Student: How does a binder grip a site made mostly of glycine- and proline-rich loops, with scattered hydrophobic and acidic side chains?

The target is an HNH endonuclease: MTAGREDETGGPISGGPIDFDRLAVIRERFATDDRFTEVNDQPSFAPERLVCQYDRRLYPDRVQSARLEIVWFESGDFSLHYHETHETGAFNHRWDRHPSGHNTRDHIHPGPEAPTPGDDTTHPTDWRDVLSMALSEIDDRQRGFWIR

The starting minibinder has 75 residues: VSVRDDLPRGYLFEIDGAAFSVFVLLENGRLVYHVFDADEFEELEVAERPIPDSRDGVDREARRLARRARRRQRQ

Predicted complex (target, then binder):
């Protein structure tokens, strides 16, 4: 039980300083990855996340666009958000590591709607393995569009 | 380690289901904190402060400003 309600005028707080160096390394790694057509800091003047646009050729016509958004904190916490825009709707899936009132620190908000609360899980410790996990799951979904 | 060497510095906070970002830069010998609603990407406040003695001071002020932004939304 925290005293935050009385001693502070807000509820619990999560997040913190963004790991700009980590995002820069990820940006450079992904900039040469053929899956993406663009890899940009957003916003460009005050980068808080990396936005990676998927090549449209990986998707059937009904999927109008798809992207992966990446936030990484100096603490090692992160948020990965995979989003598809469809002609009539969207697909959203998130992989998270951060304190939560509804889930363990490591959790996911599974597609298509990324509901809260999500599902508790354990993500890899190494950031490279976290990204490989997410990219692999996205690859599997992409291939699934083409399986009869 | 100098605060100046760590600038610009960005933050992303989540408070009671709302997201806020804080971007901190050095301007005219003072720190300028830009506070945004991270969901709408709307600037909510710009605050100027003296340079604190440590990075922890910057972190605490950024967090304090994000809490203030949340409090103001609930009004």
């Amino acid at each position: 039980m925290t005293a935050g309600r009385e001693d502070e005028t807000g509820g619990p707080i999560s997040g913190g300083p963004i790991d700009f160096d980590r995002l820069a390394v990820i940006r450079e790694r992904f900039a040469t990855d053929d899956r993406f057509t663009e890899v940009n800091d957003q916003p460009s003047f005050a980068p808080e996340r990396l936005v990676c646009q998927y090549d449209r050729r990986l998707y059937p016509d009904r999927v109008q666009s798809a992207r992966l958004e990446i936030v990484w904190f100096e603490s090692g916490d992160f948020s990965l958000h995979y989003h598809e825009t469809h002609e009539t709707g969207a697909f959203n899936h998130r992989w998270d590591r951060h304190p939560s009132g509804h889930n363990t620190r490591d959790h996911i908000h599974p597609g298509p709607e990324a509901p809260t609360p999500g599902d508790d899980t354990t993500h890899p410790t190494d950031w490279r393995d976290v990204l490989s996990m997410a990219l692999s799951e996205i690859d599997d979904r992409q291939r699934g569009f083409w399986i009869r | 380690v100098s605060v100046r060497d760590d600038l610009p510095r960005g933050y992303l906070f989540e408070i009671d289901g709302a997201a806020f970002s804080v971007f901190v830069l050095l301007e005219n010998g003072r720190l300028v904190y830009h506070v945004f609603d991270a969901d709408e990407f709307e600037e909510l406040e710009v605050a100027e402060r003296p340079i604190p003695d440590s990075r922890d001071g910057v972190d605490r002020e950024a967090r304090r400003l994000a809490r203030r932004a949340r409090r103001r939304q609930r009004q």

Tutor: Partly through backbone. Binder residues 10, 12 and 14, on the first strand, hydrogen-bond to the backbone of target Ile18, Gly16 and Ser14. Every structure and binding verdict here is computed rather than measured.

Student: Binder Phe13 and Ile15 touch target Ile13; binder Phe41 has no steady partner. Should Phe13→Ile, Ile15→His and Phe41→Leu keep, gain or lose binding?

Tutor: Likely lose it. In a different pose, positions 13 and 15 disengage and Leu41 meets target Arg67 and Glu69. Losing the hydrophobic cover on target Ile13 may be responsible.

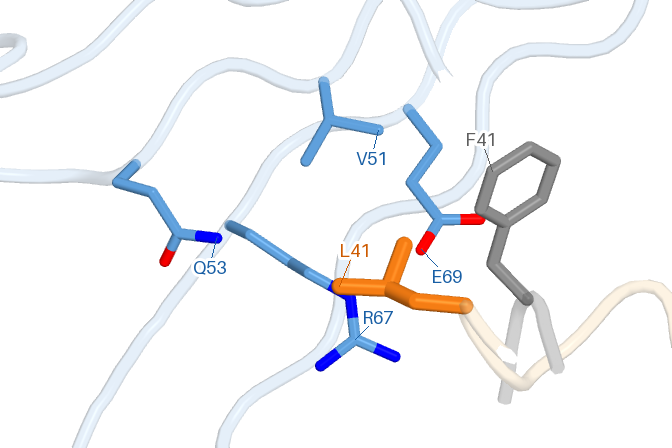
Phe41→Leu near target Arg67 and Glu69, with the old binder laid onto the new pose (old side chain gray, new orange, target blue). Dashes in these pictures mark polar contacts in a single prediction; the text counts only contacts that most of the models share.

Student: Binder Tyr11 and Phe13 lie along the target's glycine-rich loop, and Leu12 meets target Ile18, Val71 and Phe73. Do Tyr11→Ile, Leu12→Asn and Phe13→Gln strengthen binding?

Tutor: No, predicted binding is far weaker, with no reliable pose. Polar amides probably suit this greasy surface poorly.

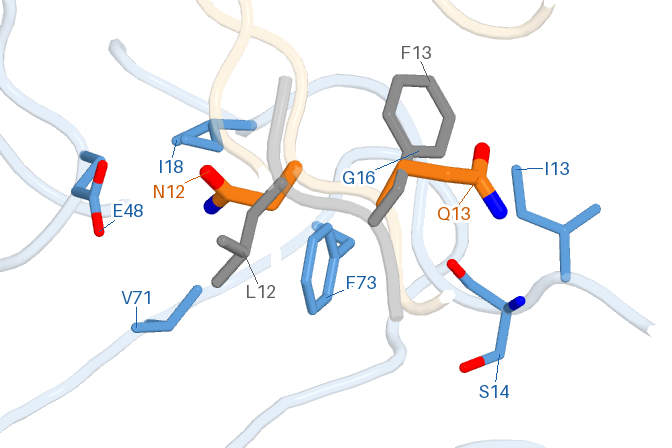
Leu12→Asn and Phe13→Gln, overlaid on the earlier pose, near target Ile13, Val71 and Phe73.

Student: Binder Ile15 and Arg63 both touch target Ile13. Would Ile15→Phe with Arg63→Val beat the baseline, our best design so far?

Tutor: Neither design is predicted to bind better, so the baseline stays. Phe15 keeps that contact, perhaps offsetting its loss at Val63.

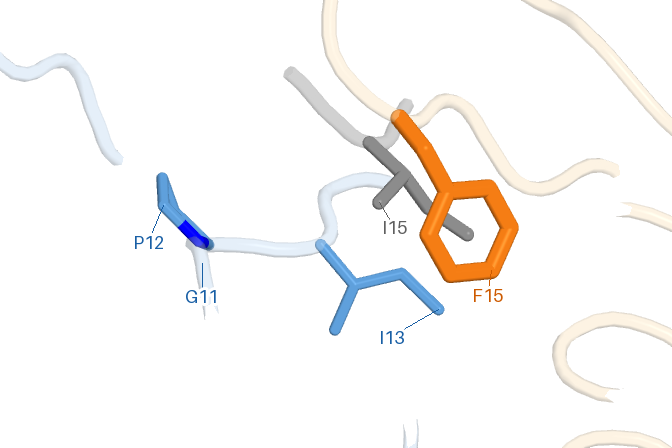
Ile15→Phe near target Pro12 and Ile13.

Student: What is expected of Arg4→Ala and Asp59→Arg, at positions without steady target contacts?

Tutor: A large loss of binding. No dependable pose emerges, and the contacts don't explain why.

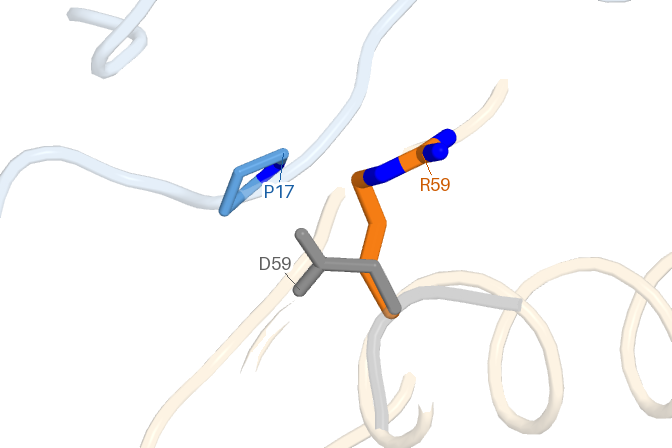
Asp59→Arg, overlaid on the earlier pose, near target Pro17.

Student: Binder Phe13 and Glu14 line the glycine-rich loop, and Phe23 meets target Phe45 and Ala46. Is a variant with Phe13→Ser, Glu14→Leu and Phe23→Ile stronger?

Tutor: No, it is modelled as far weaker and cannot be placed confidently. Removing aromatic surface may contribute.

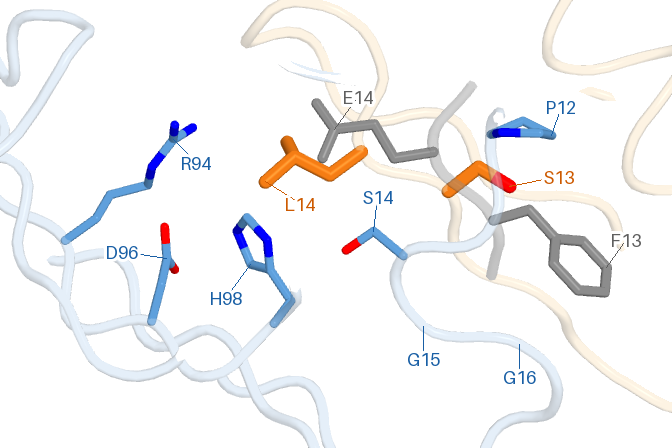
Glu14→Leu and Phe13→Ser near target Ser14, Gly15 and Gly16.

Student: On the binder's helix, Arg63 touches target Ile13 and Arg71 is free. Would Arg63→Glu with Arg71→Gln be preferred?

Tutor: Yes, it is predicted to bind better and becomes the baseline. Glu63 still touches target Ile13, and Gln71 grazes target Thr9. Binder Arg67 gains a salt bridge to target Asp7, perhaps outweighing that acid's repulsion of Glu63.

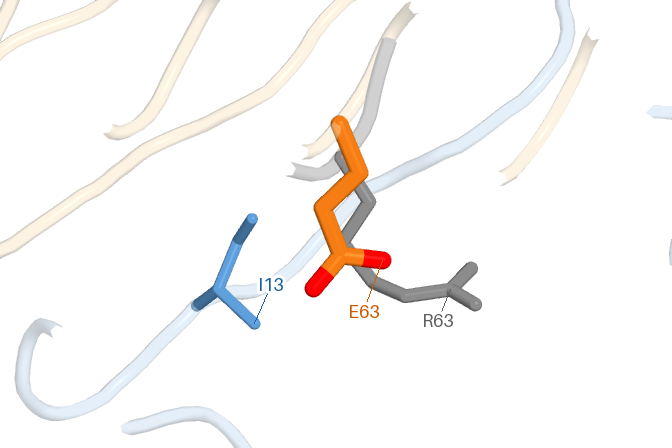
Arg63→Glu beside target Ile13.

Student: Binder Tyr11 covers target Gly16 and Pro17, and Glu14 pairs with target Ser14. How should Tyr11→Leu with Glu14→Tyr fare?

Tutor: Binding likely holds level, so the baseline stays. Leu11 keeps those contacts. In a different pose, Tyr14 reaches target Asp77, His98 and Pro99, with no evident net benefit.

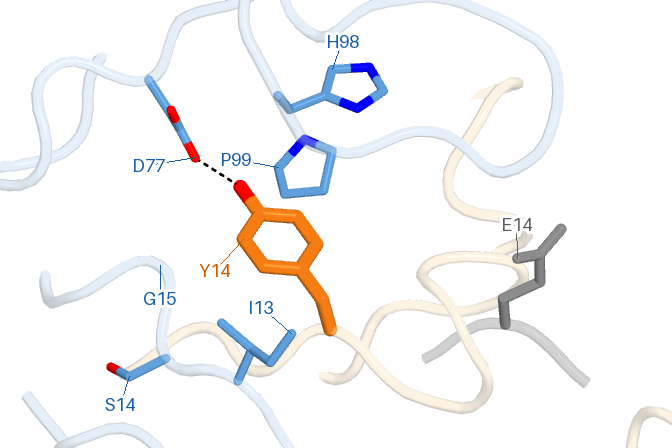
Glu14→Tyr near target Asp77 and His98, with the old binder laid onto the new pose.

Student: Binder Gly10 only bonds to target Ile18's backbone, and Glu43 has no steady partner. Do Gly10→Val and Glu43→Gln strengthen binding?

Tutor: Yes, in the prediction, and both carry forward. Val10 keeps the bond and nestles against target Ile18, Phe20, Ala46 and Glu48. Gln43 stays free. Filling that largely hydrophobic space plausibly helps, though neither change is tested alone.

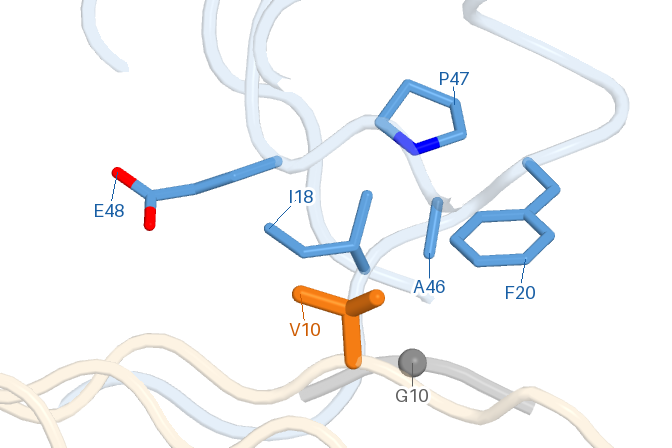
Gly10→Val among target Ile18, Phe20 and Ala46.

Student: Would Tyr11→Glu and Phe13→Asp, replacing rings against target Gly16, be preferred alongside Gln71→Phe at a free position?

Tutor: No, the baseline is predicted to bind far better. The variant has no trustworthy pose; carboxylates probably cannot replace those rings' packing.

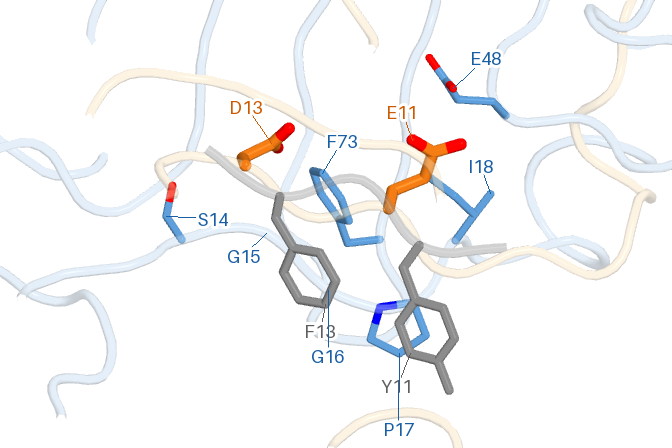
Phe13→Asp and Tyr11→Glu, overlaid on the earlier pose, near target Gly16 and Pro17.

Student: Binder Phe23 meets target Pro43, Phe45 and Ala46; binder Ala38 grazes target Glu48; binder Phe41 is free. What about Phe23→Asn, Ala38→Ile and Phe41→Gln?

Tutor: Expect a large loss. Asn23 retains only target Ala46, and binder Arg67 releases target Gly10 and Gly11. A small polar group may suit position 23 poorly.

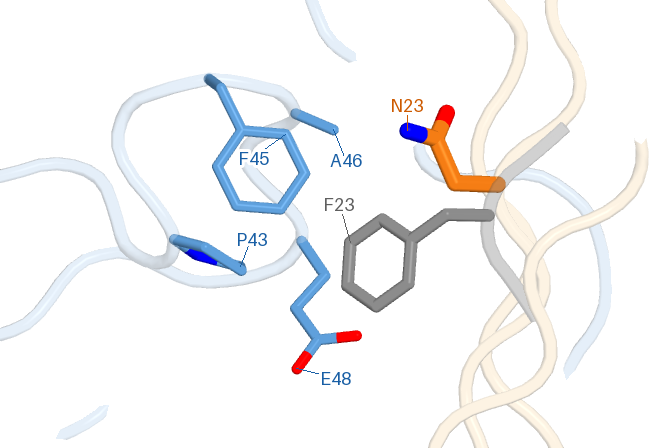
Phe23→Asn near target Pro43, Phe45 and Ala46.

Student: Binder Glu14 and Ser21 hydrogen-bond to target Ser14 and Glu48, respectively. Is Glu14→Thr with Ser21→Arg stronger?

Tutor: No, it is predicted weaker. Thr14 keeps the backbone bond and Arg21 forms a salt bridge with target Glu48, but binder Phe23 loses target Pro43, suggesting crowding.

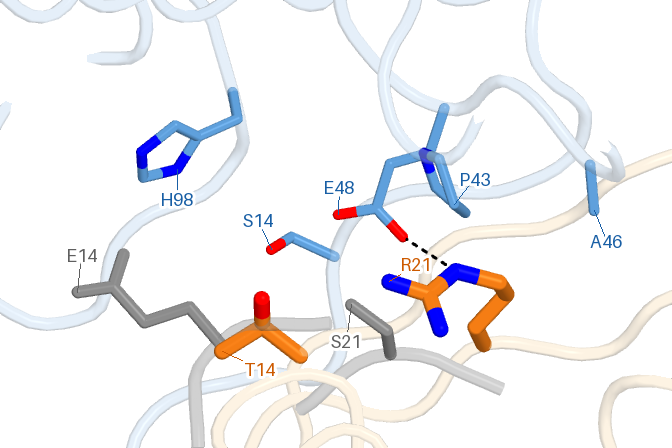
Glu14→Thr and Ser21→Arg near target Ser14 and Glu48.

Student: Binder Leu12 touches target Val71 and Phe73, and shares target Glu48 with binder Ser21. Would Leu12→Phe with Ser21→Pro be preferred?

Tutor: No, predictions strongly favor the baseline. Phe12 trades target Val71 for Ile18, and Pro21 loses the hydrogen bond. Proline may also distort the second strand.

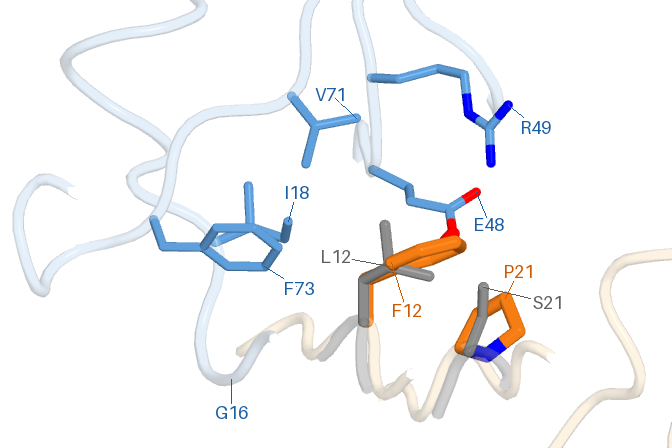
Leu12→Phe and Ser21→Pro near target Glu48, Val71 and Phe73.

Student: Binder Asp16 grazes target Pro12, while Phe23 covers the patch around target Phe45. Should Asp16→Glu with Phe23→Val keep, gain or lose binding?

Tutor: Likely keep it; the baseline stands. Glu16 barely engages and Val23 touches only target Ala46, so the ring seems dispensable in this setting.

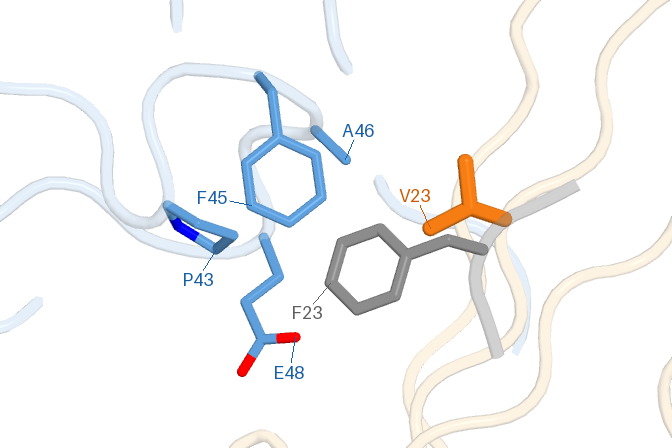
Phe23→Val near target Phe45 and Ala46.

Student: Binder Phe13 touches target Ile13 and Gly16, and Ala38 brushes target Glu48. Is Phe13→Arg with Ala38→Ser stronger?

Tutor: No, computed binding is far weaker, without a settled pose. Again, losing ring 13 is a plausible cause.

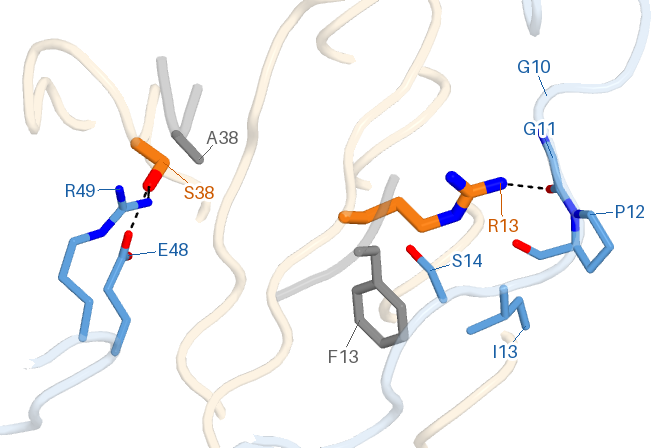
Phe13→Arg and Ala38→Ser near target Ile13 and Glu48.

Student: Binder Val10 sits against target Ile18 and Phe20, Glu63 touches target Ile13, and Gln71 is free. Would Val10→Ala, Glu63→Arg and Gln71→Arg be preferred?

Tutor: Yes, predicted binding improves, making this the baseline. Ala10 still reaches target Ile18, Phe20 and Ala46, so a methyl may suffice. Restoring Arg63 removes a like charge near target Asp7, but the opposite helix changes won earlier, so credit is uncertain.

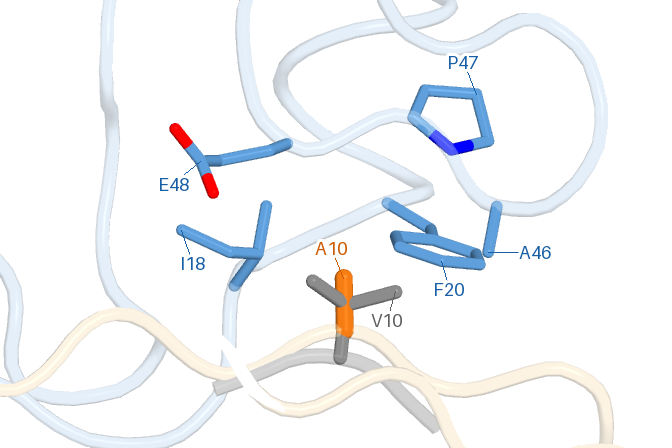
Val10→Ala among target Ile18, Phe20 and Ala46.

Student: Binder Ser21 bonds to target Glu48, while Arg71 and Arg74 are free. What is expected of Ser21→Lys, Arg71→Leu and Arg74→His?

Tutor: A large loss. The pose differs, with Lys21 pairing with target Glu69. A long side chain may fit the original spot badly.

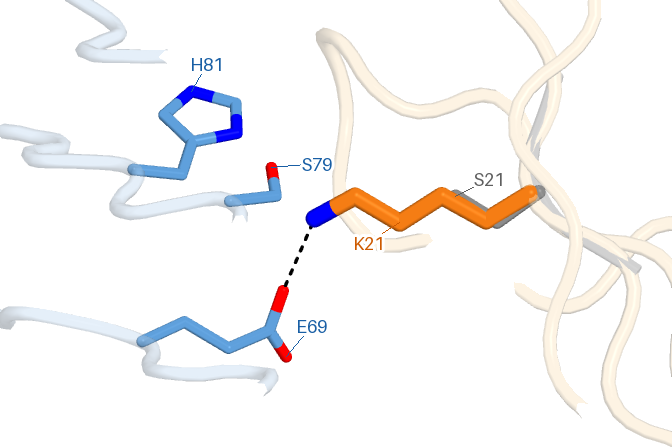
Ser21→Lys near target Glu69, with the old binder laid onto the new pose.

Student: Binder Pro8 touches target Ala46, and Arg9 forms a salt bridge with target Glu74. Is Pro8→Ala with Arg9→Gly stronger?

Tutor: No, it is modelled as weaker. Both contacts vanish and the pose shifts; new contacts from the binder's N-terminal stretch apparently don't compensate.

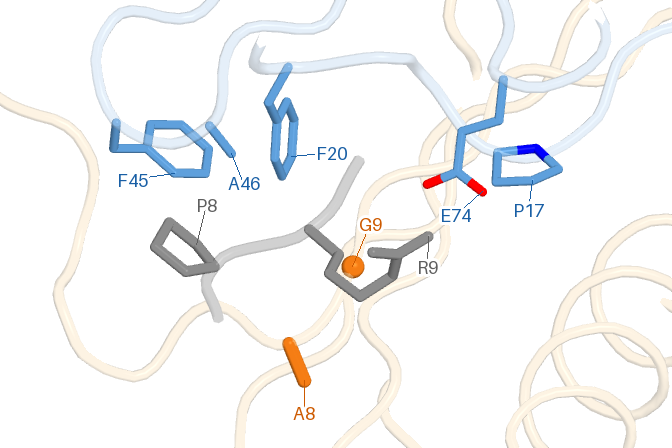
Arg9→Gly and Pro8→Ala near target Ala46 and Glu74.

Student: Binder Phe13 and Phe23 cover target Ile13 and Phe45, respectively, and Arg74 is free. Would Phe13→Tyr, Phe23→His and Arg74→Ala be preferred?

Tutor: No, the baseline is predicted to bind better. Both rings keep their partners and His23 hydrogen-bonds to target Glu48, but burying more polar rings may cost more than it returns.

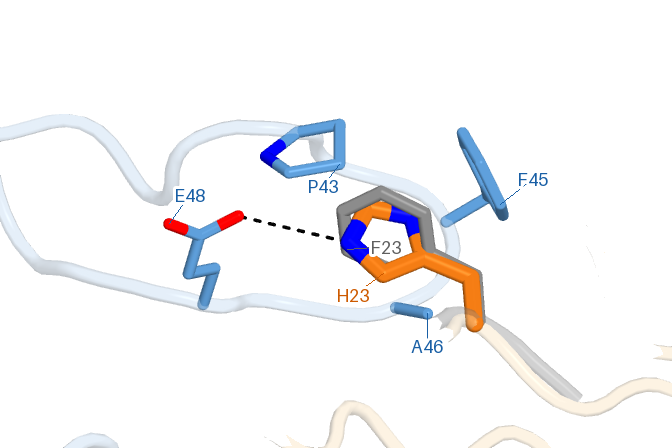
Phe23→His near target Phe45 and Glu48.

Student: Binder Phe23 rests on the target's Phe45 patch, while Arg67 bonds to target Gly10 and touches target Ile13. How should Phe23→Val with Arg67→Ser fare?

Tutor: Likely far worse. Val23 keeps only target Ala46, and Ser67 merely brushes target Ile13. Val23 was tolerated earlier, which points toward losing Arg67, although that baseline differed.

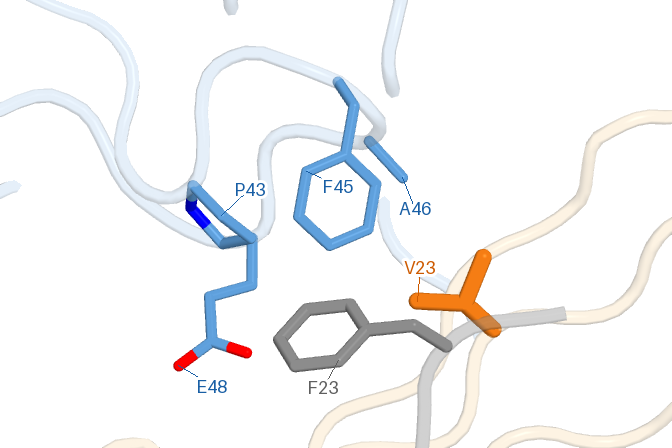
Phe23→Val near target Pro43, Phe45 and Ala46.

Student: Which design is best overall?

Tutor: The one with net changes Gly10→Ala and Glu43→Gln, predicted to bind far better than the start: VSVRDDLPRAYLFEIDGAAFSVFVLLENGRLVYHVFDADEFEQLEVAERPIPDSRDGVDREARRLARRARRRQRQ

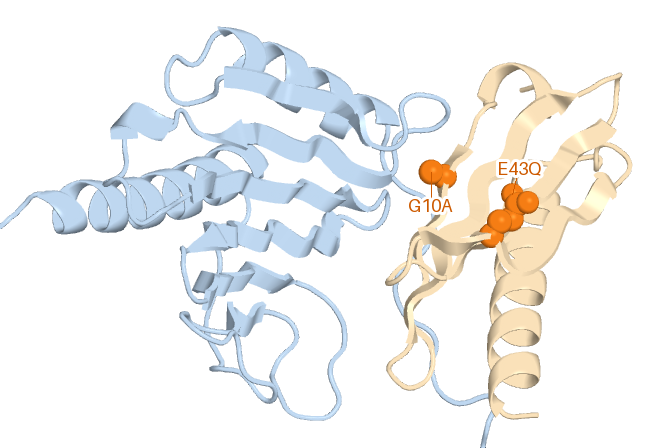
The final complex, target pale blue and binder pale orange, with side chains that differ from the start as orange spheres.

Student: So what does this target want?

Tutor: The predictions favor a strand pairing with its glycine-rich loop through binder positions 10, 12 and 14. They prefer a small hydrophobe at 10, leucine at 12 against target Val71 and Phe73, and nonpolar surface at 11, 13, 15 and 23, especially phenylalanine at 13. Around that core, they favor binder Ser21 for target Glu48, binder Arg9 for target Glu74, and binder Arg67 for target Gly10's backbone.

They disfavor polar or charged replacements at 11 to 13, polar ones at 23, and long side chains or proline at 21, even when a new salt bridge or hydrogen bond appears. Because the changes come in groups, each preference remains an inference.